# Antibody Fv variants against a Clostridium Rho termination factor N-terminal domain-containing protein

Target sequence: MSFKLQKLNVVKMVETEDQKKKLISDGYELIEDEKSDGTENPPDGEGATNYSEMTVQDLQSICKENGLTGYSNLSKDDLVKFIQDNLKK

Starting Fv, numbered sequentially along each chain: VH: EVQLVQSGAEVKKPGESLRISCKGSGYTFTDYHIEWVRQMPGKGLEWMGDINPKNSDTNYSPSFQGHVTISADKSISTAYLQWSSLKASDTAMYYCARRSLSNGLPFDYWGQGTLVTVSS VL: DIVMTQTPLSLPVTPGEPASISCKSSQSLYNSYYKKNLLTWYLQKPGQSPQLLIYWASNRASGVPDRFSGSGSGTDFTLKISRVEAEDVGVYYCQNLFLYPLTFGQGTKLEIK

Structure prediction before any mutation:
Amino acid sequence: MSFKLQKLNVVKMVETEDQKKKLISDGYELIEDEKSDGTENPPDGEGATNYSEMTVQDLQSICKENGLTGYSNLSKDDLVKFIQDNLKK
Amino acid sequence: EVQLVQSGAEVKKPGESLRISCKGSGYTFTDYHIEWVRQMPGKGLEWMGDINPKNSDTNYSPSFQGHVTISADKSISTAYLQWSSLKASDTAMYYCARRSLSNGLPFDYWGQGTLVTVSS
Amino acid sequence: DIVMTQTPLSLPVTPGEPASISCKSSQSLYNSYYKKNLLTWYLQKPGQSPQLLIYWASNRASGVPDRFSGSGSGTDFTLKISRVEAEDVGVYYCQNLFLYPLTFGQGTKLEIK
Repeated sequence: MSFKLQKLNVVKMVETEDQKKKLISDGYELIEDEKSDGTENPPDGEGATNYSEMTVQDLQSICKENGLTGYSNLSKDDLVKFIQDNLKK
Repeated sequence: EVQLVQSGAEVKKPGESLRISCKGSGYTFTDYHIEWVRQMPGKGLEWMGDINPKNSDTNYSPSFQGHVTISADKSISTAYLQWSSLKASDTAMYYCARRSLSNGLPFDYWGQGTLVTVSS
Repeated sequence: DIVMTQTPLSLPVTPGEPASISCKSSQSLYNSYYKKNLLTWYLQKPGQSPQLLIYWASNRASGVPDRFSGSGSGTDFTLKISRVEAEDVGVYYCQNLFLYPLTFGQGTKLEIK
């Protein structure tokens, strides 16, 4: 299995979950898996990032990096919704 | 009654250090950011930065990043604005204000201001 | 950085007449989670600290007379005073609370002529 990640104009392919996590911590975003043979986009239509699998600290860091306000007291579930609502175009 | 009381006026020389304070009372100090705002003589309001006293997280305006330090001591409900080396252009009125950690709420209470004069 | 542009910068008004101040942001101030425009208005009376007037674009703060009203959404906001009184003299500021840095407009000085 392989993971395709992108940061700005740089694309990297890695084959382990540990490598994927390292690149995500370095600011890369997961793009669709290159080895998804015969499959369409996921049924739920979510973006490449699954915020529900992140820690509260990671989610708060995303809010801070994007300059958002009003997130400091949100629970994890509400923080996921907050990010999805405000970072979606 | 909610109050933010700031330390008194300061007269300093360029290159000197300074720390001014903002003490909150009448509310739960760790439920609110403390915001710092500069007003140069005859000029408008400039947001400098803030602190979340609950976890010491800070945000700085790019114009003030690296020039000032914002800190808080929640055990005495006090926030601080600090310069390690003052410039003449730091001559201004400095306000603190609070902003709720929740709901995108405004700066609802302001301190009385601290006048800082920096001259040779 | 969100740039906040106020017009006019100076506003001489005859007592009893209406006043209107425009504030435009360089990008939307709408927070989709709270479903509010995070735009705030303050008044700084001569020799005083700023005081809150309006938050979430249109909500009057406690104790603010109902002659003050805010409106607008997205990038275009207006503060109106239906009948200006002598105690309304001062500088009015709008502020972005959606994204850091929490920028202010340049201020509008309201004066009695």

All structures and binding outcomes here are computed predictions, not measurements.

## Heavy-chain L101E, light-chain Y33E

Mutating heavy-chain L to E at position 101 and light-chain Y to E at position 33 greatly reduces predicted binding. In the starting design, L101 rests against target S72 and N73, and Y33, in CDR-L1, against target L74, K81, F82 and D85. The variant cannot be placed reliably, perhaps because glutamate suits this partly hydrophobic patch poorly.

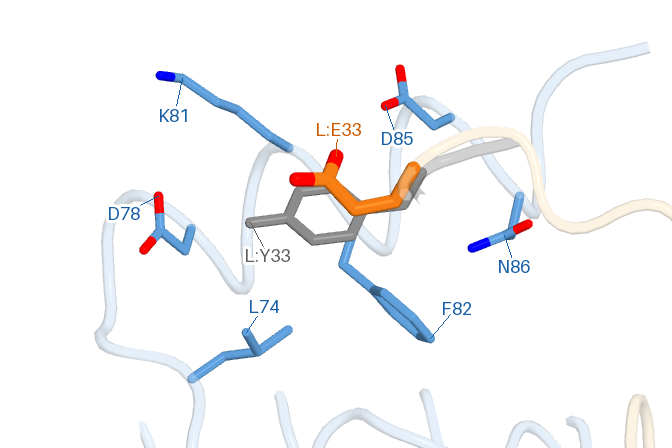
Light-chain Y33E is overlaid on the earlier pose near target L74, K81, F82 and D85, with the old side chain gray, the new orange and the target blue. The close-ups each come from a single predicted structure, whose polar contacts are dashed; the description keeps to bonds found in a majority of the models.

## Heavy-chain G104E

With heavy-chain G to E at position 104, predicted binding is improved. This CDR-H3 glycine only grazes target G70, whereas glutamate lies against it and hydrogen-bonds to its backbone and to target T69. These gains apparently outweigh the contacts lost by heavy-chain L101 with target N73 and light-chain L99 with target G67. This variant becomes the working design.

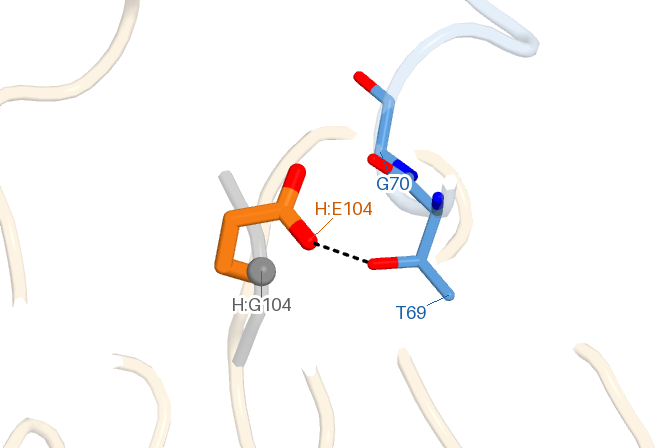
Heavy-chain G104E is shown with target T69 and G70.

## Heavy-chain N59D, light-chain Y100R

Combining heavy-chain N to D at position 59 with light-chain Y to R at position 100 sharply reduces predicted binding. D59 still touches target K64 but lacks the asparagine's hydrogen bond. In CDR-L3, R100 keeps the tyrosine's contacts and adds a hydrogen bond to the target L68 backbone, while light-chain F98 loses its backbone bond to target T69. The cost may lie in holding a charge against this uncharged loop.

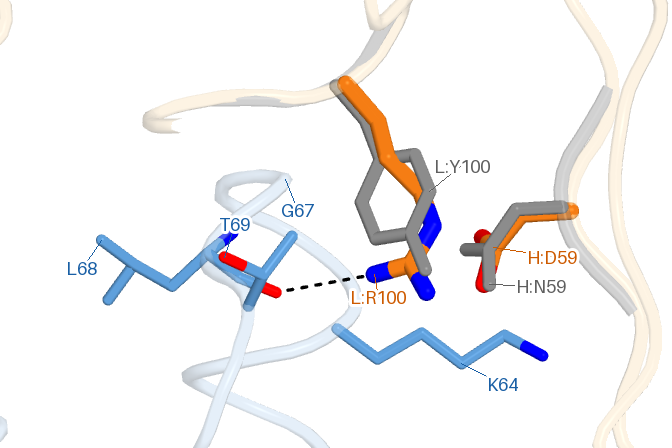
Light-chain Y100R and heavy-chain N59D appear with target K64 and G67 to T69, the old binder overlaid on the new pose.

## Light-chain L99K

Light-chain L to K at position 99 leaves predicted binding essentially unchanged. Lysine lies against target L68, as leucine does, and also reaches G67, so its hydrocarbon stem may be an adequate substitute. The working design keeps leucine.

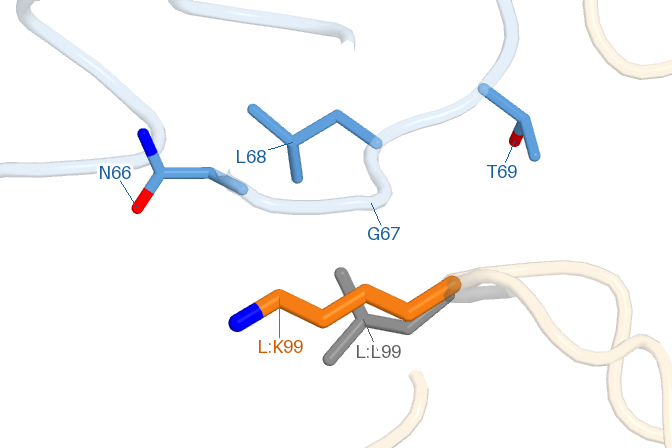
Light-chain L99K is shown beside target G67 and L68.

## Light-chain S32K, Y33F

Predicted binding is improved by light-chain S to K at position 32 together with Y to F at position 33. Like serine, K32 contacts target D85 and hydrogen-bonds through its backbone to target N86. F33 retains target L74, K81 and F82 and adds D78. A ring without a hydroxyl may sit better here, and lysine may complement the acidic D85, although no salt bridge appears. Both mutations join the working design, their contributions unresolved.

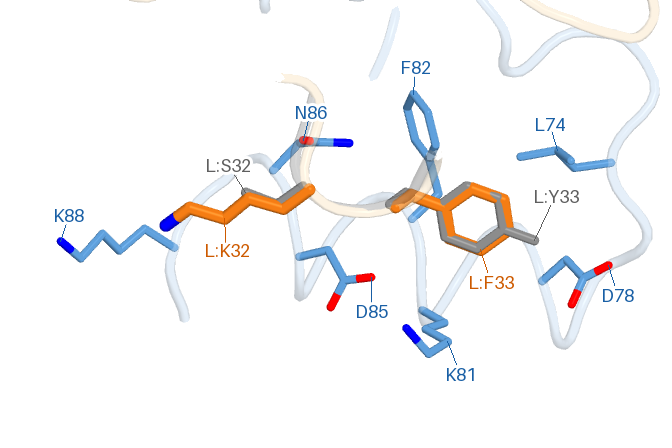
Light-chain S32K and Y33F are shown with target L74, D78, K81, F82, D85 and N86.

## Light-chain N31I, F33Y, L97Y, Y100L

This variant carries light-chain N to I at position 31, F to Y at 33, L to Y at 97 and Y to L at 100. Predicted binding is greatly reduced, and no dependable pose emerges. Isoleucine cannot reproduce N31's hydrogen bond to target N86, and the other mutations might disturb the backbone bonds from L97 to target T69 and Y100 to target G67.

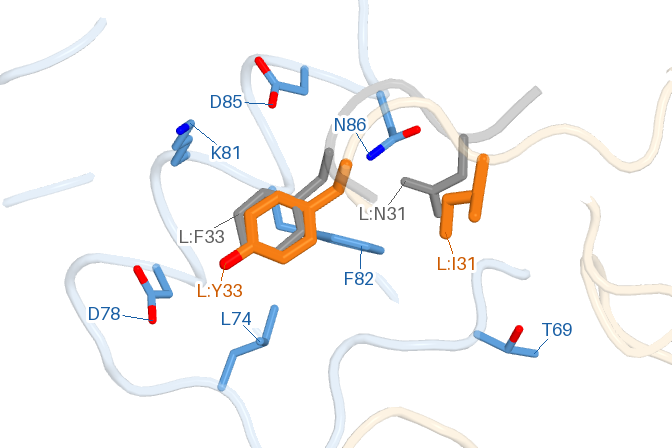
Light-chain F33Y and N31I are drawn with target L74, F82 and N86.

## Heavy-chain S102D

After heavy-chain S to D at position 102, predicted binding is about the same. Serine's hydrogen bond to target N73 gives way to simple contact, suggesting that the bond contributes little. The mutation is not retained.

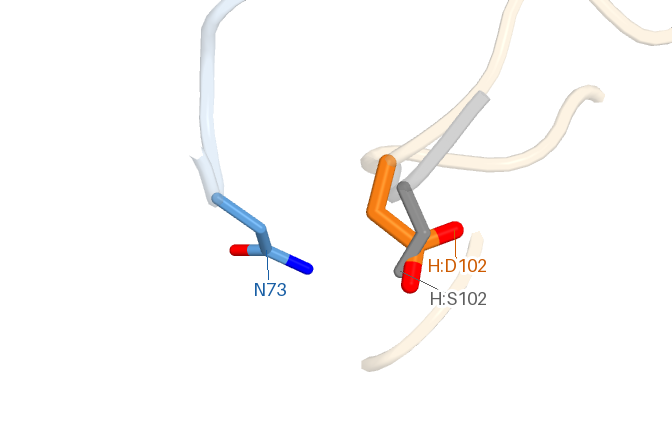
Heavy-chain S102D is shown beside target N73.

## Light-chain Y100V

Light-chain Y to V at position 100 makes little difference to predicted binding. Valine gives up contact with target L68 and T69, and the hydrogen bonds from heavy-chain N59 to target K64 and light-chain F98 to target T69 disappear. The backbone-to-backbone bond with target G67 survives and may matter more than the ring. The working design keeps tyrosine.

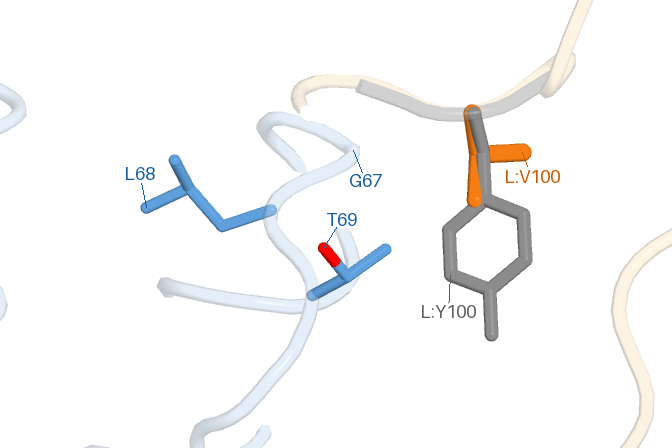
Light-chain Y100V is shown with target G67, L68 and T69.

## Light-chain N31G, F98M

Pairing light-chain N to G at position 31 with F to M at position 98 reduces predicted binding. Glycine loses the hydrogen bond to target N86, while methionine only brushes target L68 and T69, which F98 engages by packing and a backbone bond, respectively. Light-chain K32 also loses its bond to N86, and Y34 its packing on target G70, suggesting a general loosening.

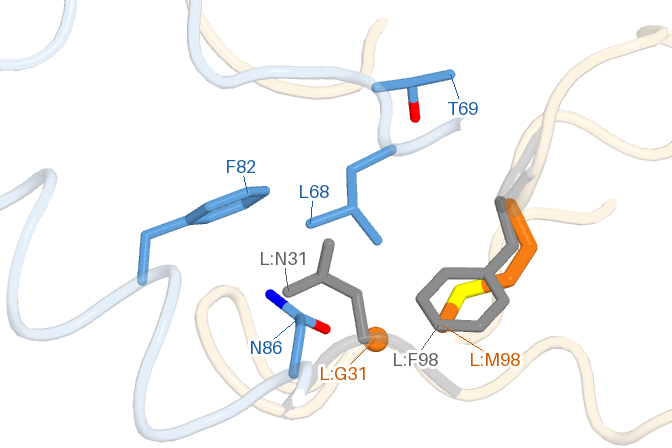
Light-chain F98M and N31G appear with target L68, T69, F82 and N86.

## Heavy-chain T58Q, light-chain F33W, L38Q, F98N

Predicted binding is reduced when heavy-chain T to Q at position 58 accompanies light-chain F to W at 33, L to Q at 38 and F to N at 98. Q58 and N98 preserve their backbone bonds, but W33 misses target L74 and N98 misses target L68. Heavy-chain N59 and light-chain N31 also lose hydrogen bonds. Poorer coverage of the target leucines is one plausible cause.

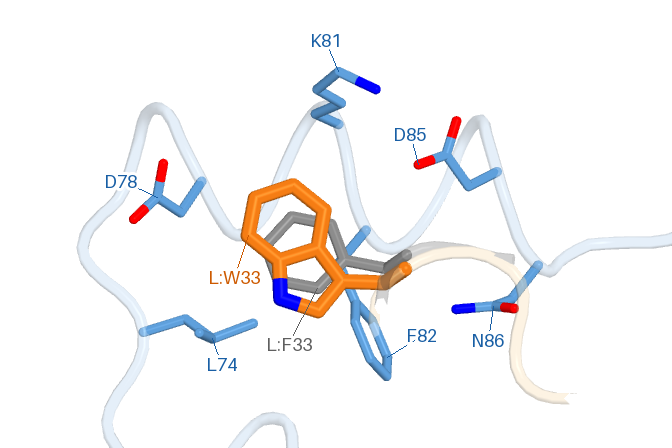
Light-chain F33W is drawn with target L74, D78, K81 and F82.

## Light-chain F33L

Light-chain F to L at position 33 reduces predicted binding severely. Phenylalanine spans target L74, D78, K81 and F82, whereas the leucine variant has no well-defined pose. This single mutation suggests that hydrophobicity is insufficient and the patch needs a broad, flat ring.

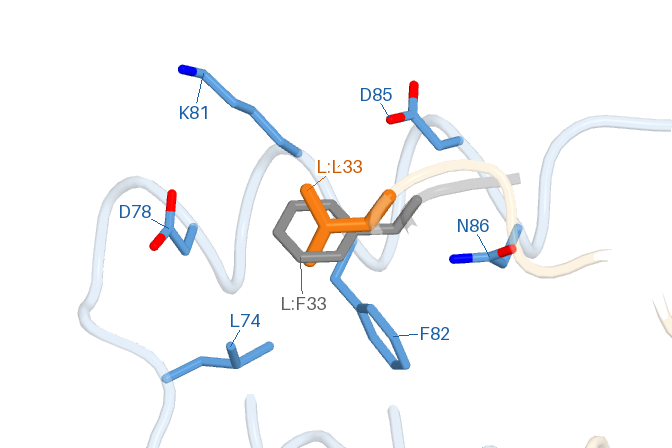
Light-chain F33L is shown with target L74, D78, K81 and F82.

## Heavy-chain S102D, light-chain Y100E

With heavy-chain S to D at position 102 and light-chain Y to E at position 100, predicted binding is greatly reduced. D102 hydrogen-bonds to target N73 as serine does, and E100 keeps the target G67 bond while shedding the same contacts as valine. Since D102 and V100 are each tolerated alone, the charge at position 100 is the likelier cause.

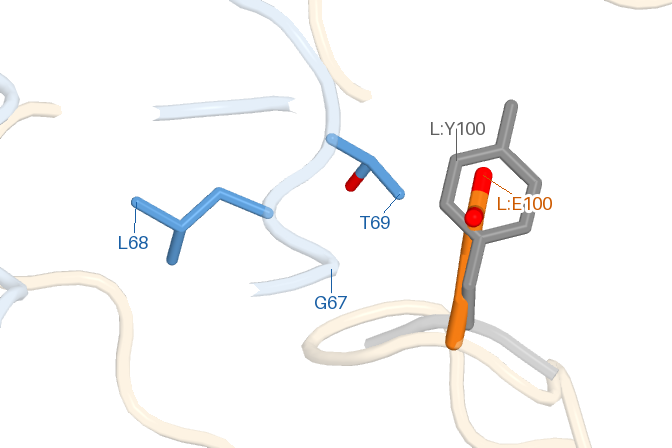
Light-chain Y100E is shown with target G67, L68 and T69.

## Heavy-chain T58P, S102N, light-chain Y34V, Y100E

Heavy-chain T to P at position 58 and S to N at 102, with light-chain Y to V at 34 and Y to E at 100, strongly reduce predicted binding. The pose becomes uncertain. Besides the charge at 100, proline may disturb T58's backbone bond to target K64. Valine also lacks the hydroxyl and ring of Y34, which hydrogen-bonds to the target G70 backbone and lies against F82.

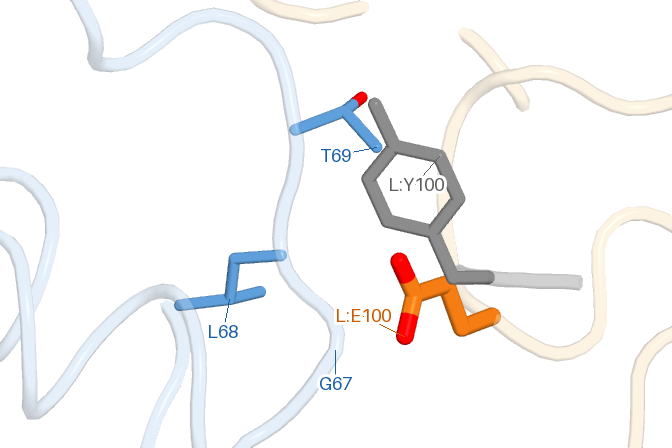
Light-chain Y100E is drawn beside target G67, L68 and T69.

## Heavy-chain K54H, T58Q, light-chain Y34T, F98T

Here heavy-chain K to H at position 54 and T to Q at 58 join light-chain Y to T at 34 and F to T at 98. Predicted binding is much reduced, with no credible placement on the target. K54 is peripheral and Q58 can keep its backbone bond, so suspicion falls on removing the rings that cover target F82 and L68.

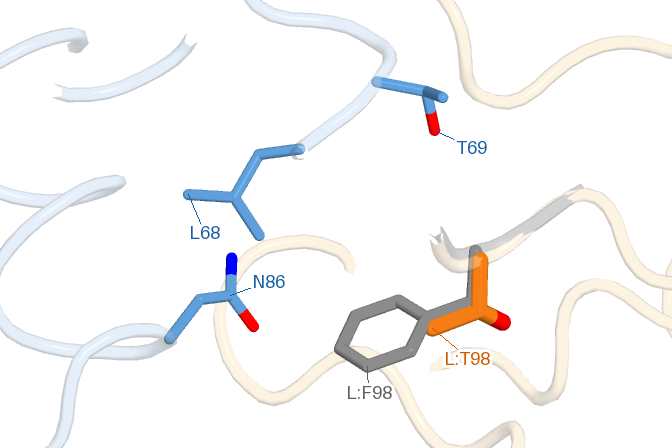
Light-chain F98T is overlaid on the earlier pose near target L68, T69 and N86.

## Heavy-chain H33K, D57Q, light-chain F33Y, L99Q

Predicted binding is sharply reduced by heavy-chain H to K at position 33 and D to Q at 57, combined with light-chain F to Y at 33 and L to Q at 99. Neutral Q57 forfeits the CDR-H2 salt bridge to target K64, and light-chain Y33 loses target D78. Q99 gains a hydrogen bond to the target N66 backbone, but both it and light-chain F98 leave target L68. The new bond apparently cannot compensate.

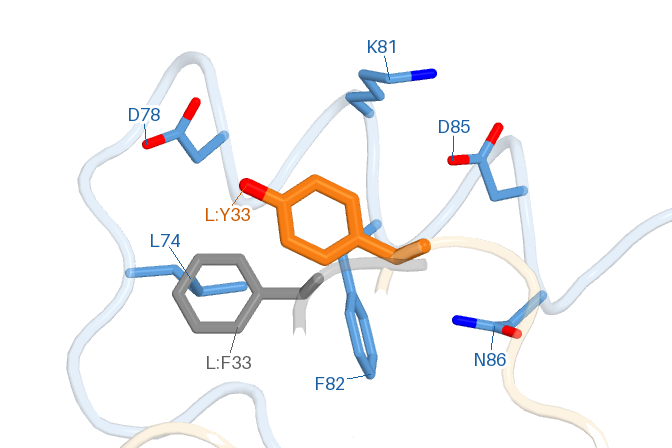
Light-chain F33Y is shown with target L74, D78, K81 and F82.

## Heavy-chain L101P, S102D, P106A, light-chain Y100V

Heavy-chain L to P at position 101, S to D at 102 and P to A at 106, together with light-chain Y to V at 100, improve predicted binding. The contacts do not explain this: P101 leaves target S72, D102 leaves target N73, position 106 stays unengaged, and V100 behaves as before. Relocating a proline may favorably reshape CDR-H3. All four mutations enter the working design.

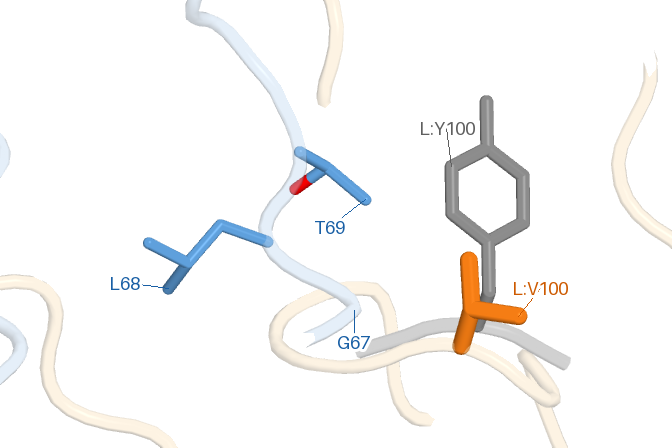
Light-chain Y100V appears with target G67, L68 and T69.

## Light-chain Y30R, F33W, Y34N, L38P

With light-chain Y to R at position 30, F to W at 33, Y to N at 34 and L to P at 38, predicted binding is reduced. W33 keeps phenylalanine's contacts and adds target D85, and light-chain F98 regains backbone bonding to target T69. However, N34 abandons target G70 and F82, which may outweigh those gains. Positions 30 and 38 have little direct contact before or after.

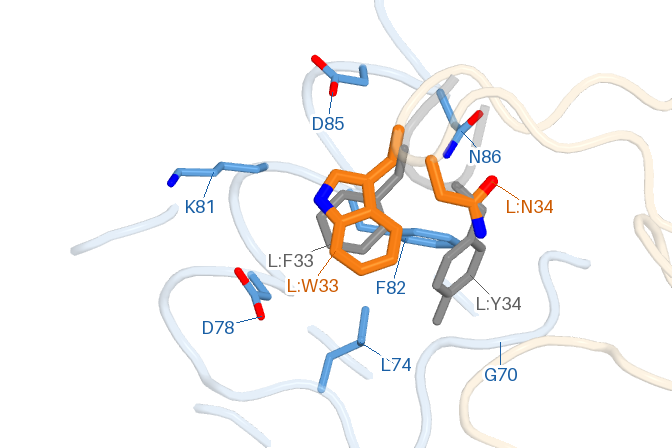
Light-chain F33W and Y34N are shown with target G70, L74, F82 and D85.

## Final design and target preferences

The best design carries heavy-chain L101P, S102D, G104E and P106A and light-chain S32K, Y33F and Y100V. Its modelled interface is confident, and predicted binding is greatly improved over the start.

Final sequence: VH: EVQLVQSGAEVKKPGESLRISCKGSGYTFTDYHIEWVRQMPGKGLEWMGDINPKNSDTNYSPSFQGHVTISADKSISTAYLQWSSLKASDTAMYYCARRSPDNELAFDYWGQGTLVTVSS VL: DIVMTQTPLSLPVTPGEPASISCKSSQSLYNKFYKKNLLTWYLQKPGQSPQLLIYWASNRASGVPDRFSGSGSGTDFTLKISRVEAEDVGVYYCQNLFLVPLTFGQGTKLEIK

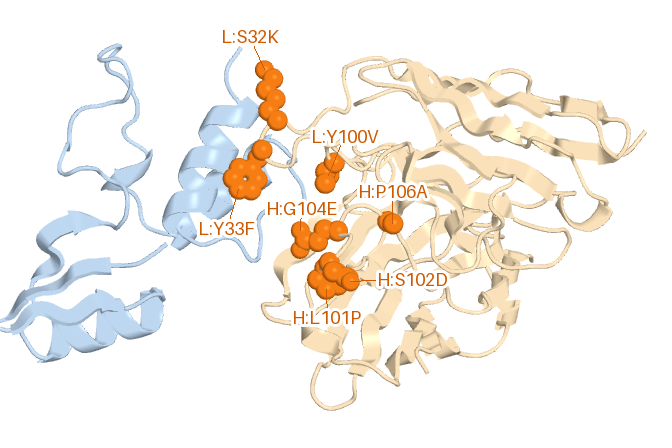
The final complex shows the target in pale blue, the binder in pale orange and the mutated side chains as orange spheres.

The predictions favor aromatic light-chain residues against the target's hydrophobic groups: F33 at L74 and F82, Y34 at G70 and F82, and F98 at L68. Light-chain L97 and V100 hold the target's G67 to T69 loop through backbone hydrogen bonds, while position 99 accepts leucine or lysine.

The favored polar partners are heavy-chain E104 at target G70, acidic heavy-chain D57 and the T58 backbone at target K64, and light-chain N31 and the K32 backbone at target N86. Contact with target S72 and N73 appears dispensable.

The predictions argue against leucine at light-chain 33. Less directly, because the evidence comes from combined mutations, they disfavor glutamate or tryptophan there, charge at light-chain 100, loss of the rings at light-chain 34 and 98, and removal of light-chain N31 or heavy-chain D57.